# Nanobody mutations against an RES domain-containing protein

The target is an RES domain-containing protein from *Owenweeksia hongkongensis*.

Target sequence: MKLYRITHPNHAYDISGMGAKLYGGRWNSEGKAVVYTASTISLAMLETMTHTDVEWLRKPFSLNILSIPDHLHIQKLTEDKLTSDWRNFPYSPSTVEYGDNWIDNRLTAILQVPSAVNSFESNFLLNPLHPDFYQIKVEEVKEIKFDLRLVL

Starting nanobody, numbered sequentially along the chain: QVQLQESGGGLVQAGGSLRLSCAASERLDDNWIVGWFRQAPGREREFLAQIAFSDDRTYYAESVKDRTTISRDNAKNTVYLEMNNLNADDTGIYFCAAVDLESPPVEGGNAYWGQGTQVTVSS

Here is the predicted structure of the unmutated complex.
């Protein structure tokens, strides 16, 4: 299975989870290392647009293509189990707490979650603390640019 | 709703062994992962071991992997933790936890937890 993550070029190949650890996110508190990935390249681009100032979107980014071995277990959280405010910004405590607990209990390396950006697709969280994490590889990195009409 | 019951705790001599059981209230199918954790007084809960029901694949925390075995008995619907060469640092409450990969609970921090069983290691 392939997953997709867009980074600044200086952080190409970086799957440490340091960005999420420093700033928090929808599914983690500050201090919790976790890697956010998308199921598709287009979803990764949309997710990047929600977190990046428009002036920075005019610069090239790195598309990190991750390979996930088929035998790795994926824990699946579906939207019907979430509170009605789960899409909120600032982030709902319910999604942050769920992610924090998943990171800490380490029962799975991969958590599939609904995307707040596109409810028909999923994001995948990767836990660097899980023993299976070492099997997840950045297979390839490519330059990616946003179409200028998207960043006006 | 799955309920988990730990047993097999108690007082153990240093250098001794323990064998803990985690019995599930209903049959767990191949979608399940069961793990063992412990919590010493004043410390955070620590992962020890897990077993995946789909393929019986096991993982162990580095700190205990040399002396720890996780296993299961499907007929008894039970997961076991065996640990040898105990020392005082092994004292704490031992918990089992289970997750259904396709339908994880929202409550209980995305897993079903047992009540815990106390293990006390004396010198």
């Amino acid at each position: 299975m392939k997953l997709y993550r867009i980074t600044h070029p200086n952080h190409a190949y970086d799957i440490s989870g340091m960005g999420a650890k420093l700033y928090g996110g929808r599914w983690n508190s500050e201090g919790k290392a976790v890697v956010y990935t998308a199921s598709t390249i287009s979803l990764a681009m949309l997710e990047t647009m929600t977190h990046t100032d428009v002036e920075w979107l005019r610069k090239p980014f790195s598309l990190n293509i991750l390979s996930i071995p088929d035998h790795l277990h994926i824990q699946k959280l579906t939207e019907d189990k979430l509170t009605s405010d789960w899409r909120n910004f600032p982030y709902s405590p319910s999604t942050v707490e769920y992610g924090d607990n998943w990171i800490d209990n380490r029962l799975t390396a991969i958590l599939q979650v609904p995307s707040a950006v596109n409810s028909f697709e999923s994001n995948f969280l990767l836990n660097p603390l899980h023993p299976d994490f070492y099997q997840i590889k950045v297979e390839e990195v490519k330059e990616i640019k946003f179409d200028l009409r998207l960043v006006l | 709703q799955v309920q988990l019951q730990e047993s097999g705790g108690g007082l153990v001599q240093a250098g001794g062994s323990l064998r803990l059981s985690c019995a599930a209230s209903e049959r767990l199918d191949d979608n399940w992962i069961v793990g063992w954790f412990r919590q010493a007084p004043g410390r955070e809960r620590e992962f020890l071991a897990q077993i995946a029901f789909s393929d019986d694949r096991t993982y162990y925390a580095e700190s205990v992997k040399d002396r720890t075995t996780i296993s299961r008995d499907n007929a008894k619907n039970t997961v076991y933790l065996e640990m040898n060469n105990l020392n005082a640092d092994d004292t704490g409450i031992y918990f089992c936890a289970a997750v259904d990969l396709e339908s994880p609970p929202v409550e209980g921090g995305n897993a079903y937890w047992g009540q815990g069983t106390q293990v006390t290691v004396s010198s």

All structures and outcomes are computed rather than measured, so every statement about binding is a prediction from a modelled interface.

## Round 1: V99Y

V99Y, in CDR3, is computed to be strongly unfavorable. Val99 of the starting binder rests against target Gln75 and Leu107, whereas the tyrosine variant cannot be placed reliably on the target. The space probably cannot hold an aromatic ring. The starting design remains the incumbent.

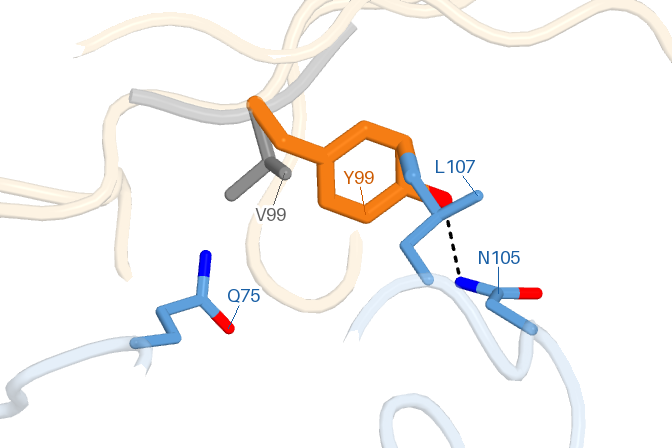
V99Y beside target Gln75, Asn105 and Leu107, with the old side chain gray, the new one orange and target residues blue. In every panel, a dashed line is a polar contact in that particular model; the description keeps to bonds found in a majority of the models.

## Round 2: Q50Y+L101Q

With Q50Y in CDR2 and L101Q in CDR3, the modelled interaction gets much weaker. Binder Gln50 touches target Leu107 and hydrogen-bonds to its backbone, while binder Leu101 lies against target His73 and Gln75. The variant has no dependable binding orientation, and the two effects cannot be separated. Neither mutation is kept.

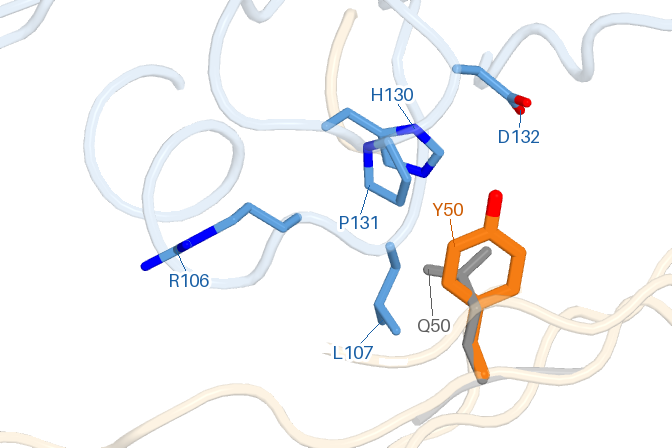
Q50Y overlaid on the incumbent's pose, near target Arg106, Leu107 and His130.

## Round 3: N110R

The CDR3 mutation N110R sharply weakens the modelled interaction. Binder Asn110 sits against target Tyr98 and Trp102 and hydrogen-bonds to Asn105. Arginine trades these contacts for a salt bridge with target Glu97. Even with small gains elsewhere, the charge pair appears to be a poor substitute for a compact, well-fitted amide. Asn110 stays.

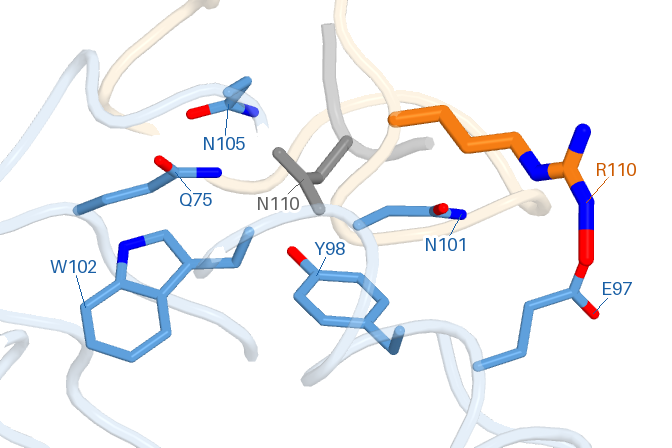
N110R with target Glu97, Tyr98, Trp102 and Asn105.

## Round 4: I33T+Q50K

Combining I33T in CDR1 with Q50K in CDR2 is computed to be highly unfavorable. The incumbent's Ile33 meets target His73 and its Gln50 bonds to the target backbone at Leu107, but the variant yields no trustworthy complex. Lost nonpolar surface or a charge beside the leucine could be responsible. Both mutations are discarded.

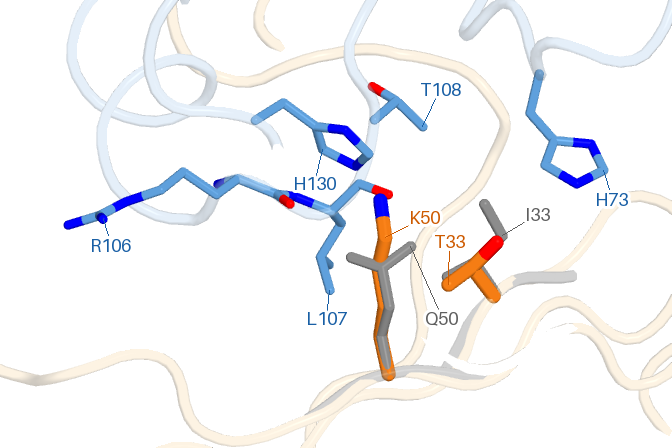
I33T+Q50K superimposed on the incumbent's pose, with target His73, Leu107 and Thr108.

## Round 5: I33M

The modelled interaction gets weaker with I33M alone. Methionine contacts target His73 just as isoleucine does, so the contacts do not explain the decline. A more flexible side chain may cost more to hold in place. The incumbent keeps Ile33.

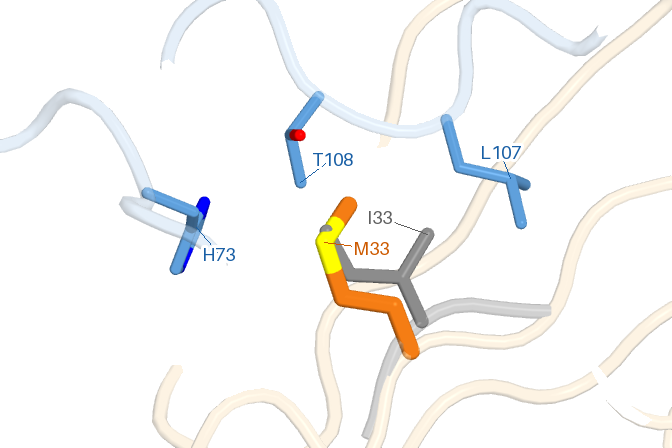
I33M near target His73, Leu107 and Thr108.

## Round 6: L101Y

L101Y leaves the modelled interaction essentially unchanged. Tyrosine gives up leucine's contacts with target His73 and Gln75 but preserves the main-chain hydrogen bond with Lys76, and binder Asn110 now touches target Asn101. The backbone bond may matter more here than side-chain packing. The incumbent retains Leu101.

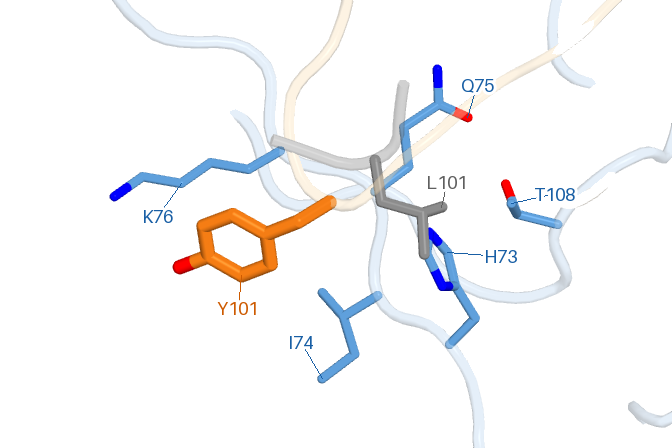
L101Y alongside target His73, Gln75 and Lys76.

## Round 7: W32Y

In CDR1, W32Y is computed to be favorable. Neither aromatic residue makes a lasting contact with the target, but the neighboring binder Ile33 now reaches target Leu107. The benefit is probably indirect, perhaps because the smaller ring lets the loop settle differently. This variant becomes the incumbent.

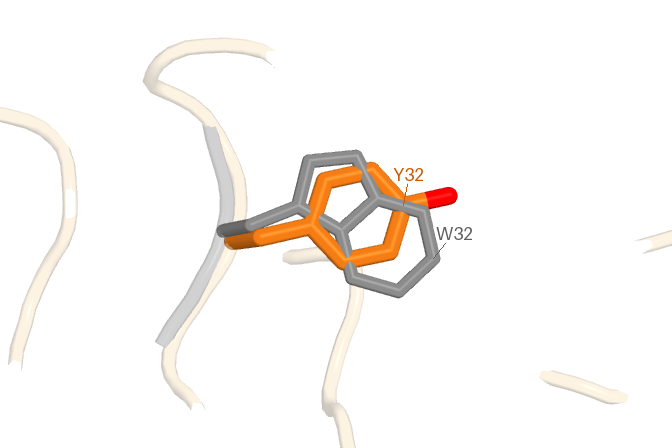
W32Y, with no target residue near enough to be drawn.

## Round 8: G35T+S54G

G35T in CDR1 and S54G in CDR2 together make the modelled interaction far weaker. Threonine presses on target Leu107, which glycine only grazes, while binder position 54 loses its faint contact with target His73. Binder Ile33 and Gln50 stop packing against Leu107, and Phe37 loses target Asn105. Added bulk may displace these neighbors, although a looser CDR2 could also contribute. The pair is dropped.

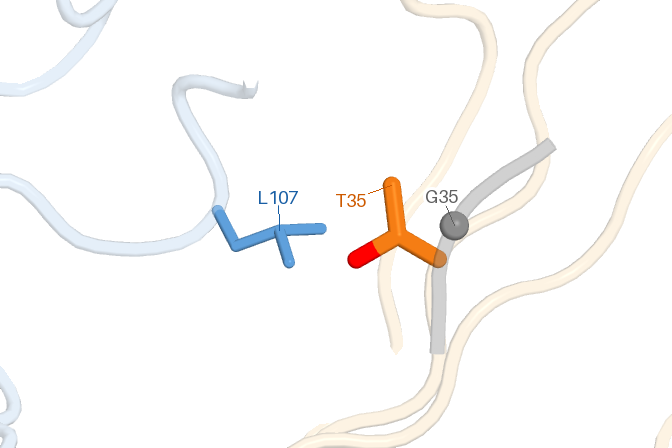
G35T next to target Leu107.

## Round 9: Y59K

The computed effect of Y59K, in CDR2, is strongly unfavorable. Binder Tyr59 spans target His130, Pro131 and Asp132 and hydrogen-bonds to the aspartate. Lysine contacts only Asp132, forming a salt bridge as binder Arg57 loses its own, and packing around target Leu107 also thins. A relocated charge pair apparently cannot replace the ring's broad surface, and Tyr59 stays.

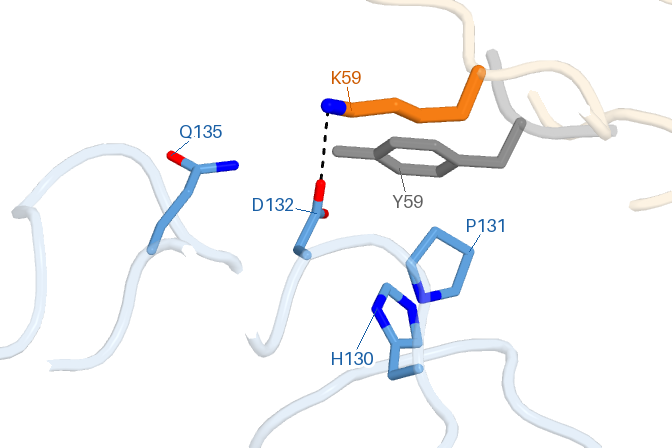
Y59K with target His130, Pro131 and Asp132.

## Round 10: I33L+A111P

I33L plus the CDR3 mutation A111P gives a much weaker modelled interaction. Leucine preserves the contacts with target His73 and Leu107, and proline fits against target Asn105 and Leu107, where alanine only skims Asn105. However, binder Asn110 loses its hydrogen bond to Asn105, and Tyr59 parts from target His130. Proline may distort the loop, but its effect is not isolated. The incumbent stands.

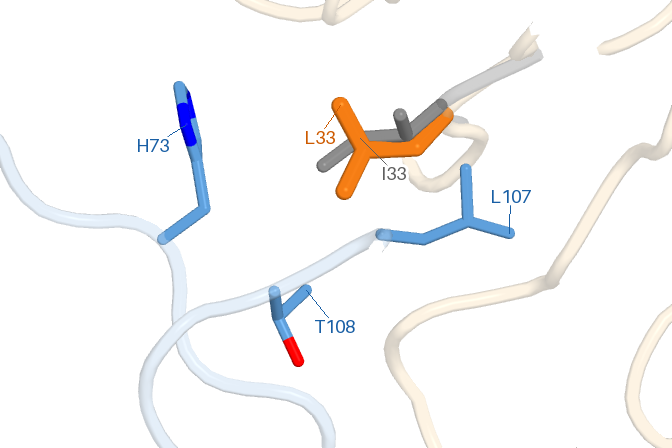
I33L beside target His73, Leu107 and Thr108.

## Round 11: A52D

A52D, in CDR2, is computed to be unfavorable. Alanine's packing against target His73 becomes a hydrogen bond, and binder Phe47, Asn110 and Trp113 gain contacts. Meanwhile, binder Ile33 loses target Leu107 and binder Tyr59 loses target His130. These losses, or the cost of stripping water from a carboxylate, may outweigh the gains. Ala52 is retained.

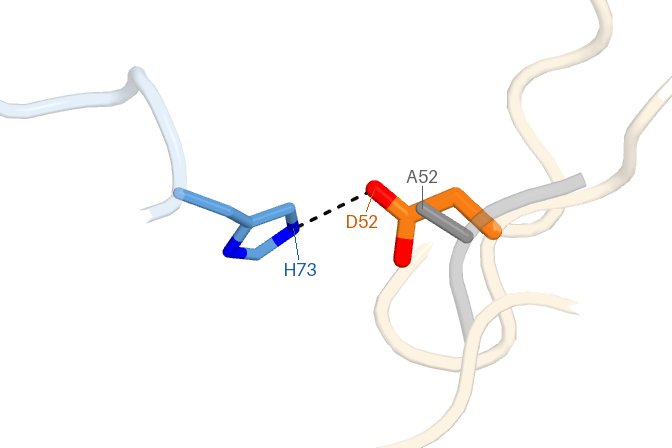
A52D next to target His73.

## Round 12: V99S+V106T

With V99S+V106T, both in CDR3, the modelled interaction gets stronger. Ser99 replaces valine's packing against target Gln75 and Leu107 with a hydrogen bond to Gln75. Thr106 keeps the contact with target Lys81 and adds Tyr98. Hydrogen bonds also appear from binder Asp55 to target His73 and from the binder's Asp100 backbone to Gln75. Small hydroxyl side chains seem to suit this partly polar surface, though neither mutation can be credited alone. Both join W32Y in the incumbent.

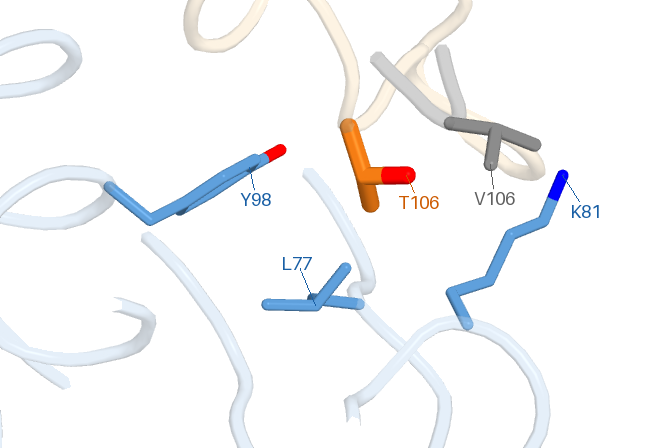
V106T with target Leu77, Lys81 and Tyr98.

## Round 13: R57K

The CDR2 mutation R57K strengthens the modelled interaction. Although binder Arg57 pairs with target Asp132 in the starting design, in the incumbent it leans on target His73. Lysine forms a salt bridge with Asp132, suggesting that its shorter side chain places the charge more suitably in this setting. R57K is carried forward.

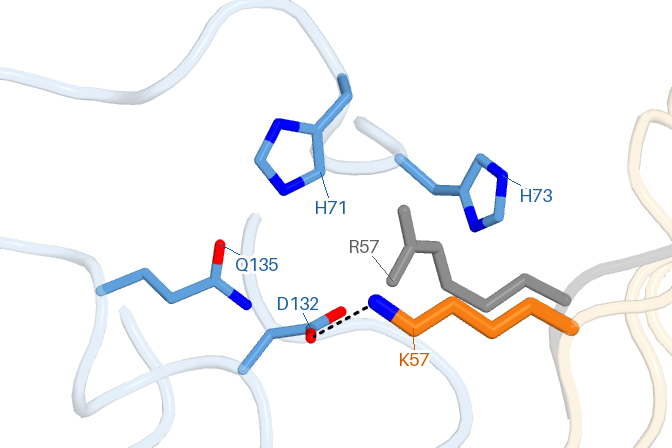
R57K among target His71, His73, Asp132 and Gln135.

## Round 14: Y59K

Applied to the updated incumbent, Y59K is computed to be very unfavorable. Binder Tyr59 still covers target His130, Pro131 and Asp132 before the change, and afterward the binder's placement is too uncertain to assign contacts. As in round 9, the likely cause is loss of the ring and its hydroxyl. The mutation is rejected.

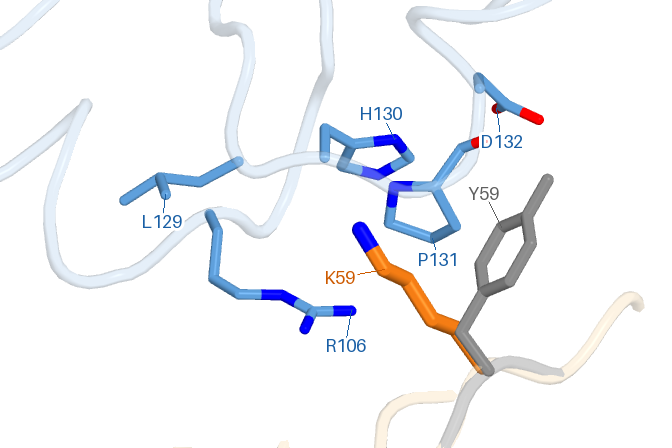
Y59K laid over the incumbent's pose, near target His130, Pro131 and Asp132.

## Round 15: S99V+P105S

The CDR3 pair S99V+P105S makes the modelled interaction weaker. Valine again lies against target Gln75 and Leu107, but the hydrogen bonds to Gln75 from binder Ser99 and the Asp100 backbone disappear. Binder position 105 only brushes target Tyr98 with either residue. The result is consistent with a role for those bonds, though losing proline's rigidity may also matter. The incumbent is unchanged.

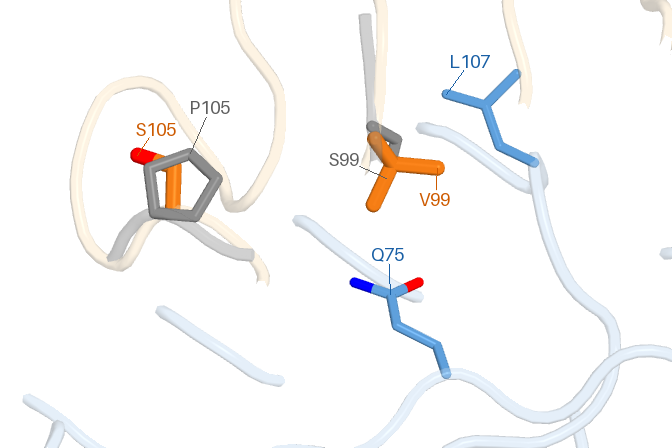
S99V+P105S with target Gln75 and Leu107.

## The resulting design: W32Y+R57K+V99S+V106T

The best design overall is the incumbent from round 13. Its interface is modelled with confidence, and its predicted interaction is far stronger than that of the starting nanobody.

Final sequence: QVQLQESGGGLVQAGGSLRLSCAASERLDDNYIVGWFRQAPGREREFLAQIAFSDDKTYYAESVKDRTTISRDNAKNTVYLEMNNLNADDTGIYFCAASDLESPPTEGGNAYWGQGTQVTVSS

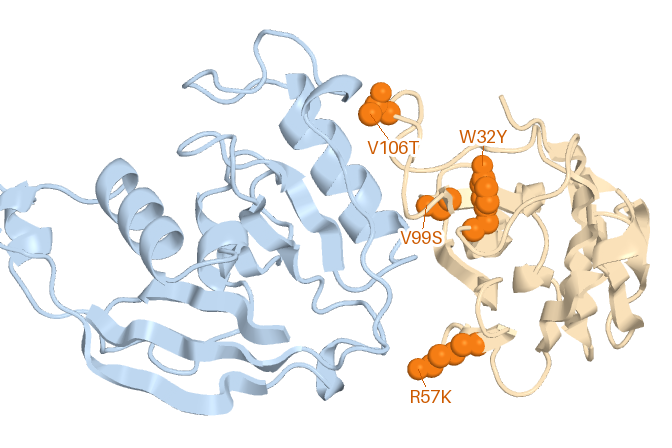
The final complex, with the target pale blue, the binder pale orange and side chains that differ from the start as orange spheres.

## What the predictions favor

The predictions favor a binder that surrounds target Leu107 without crowding it. Binder Ile33 and framework Phe37 supply nonpolar surface, while the Gln50 amide bonds to the target backbone. At the target loop from His130 to Asp132, the preferred arrangement is a tyrosine at binder position 59 for packing and hydrogen bonding, with a lysine at 57 supplying the charge.

In CDR3, the models favor compact polar side chains. Binder Asn110 hydrogen-bonds to target Gln75 and Asn105 while fitting against Tyr98 and Trp102. Binder Ser99 and Thr106, favorable as a pair, engage target Gln75 and the Lys81/Tyr98 patch respectively. Binder position 101 accepts leucine or tyrosine, both of which keep the backbone bond to target Lys76. Away from direct contact, tyrosine is preferred to tryptophan at CDR1 position 32.

The predictions argue against tyrosine at binder position 99, arginine at 110 and lysine at 59, and less strongly against methionine at 33 and aspartate at 52. Replacements of binder Gly35, Gln50 and Ala111 occur only in unfavorable pairs, so they warrant caution without individual blame. Against this target, a new salt bridge or hydrogen bond is not expected to help when it costs the packing made by Tyr59 or Asn110.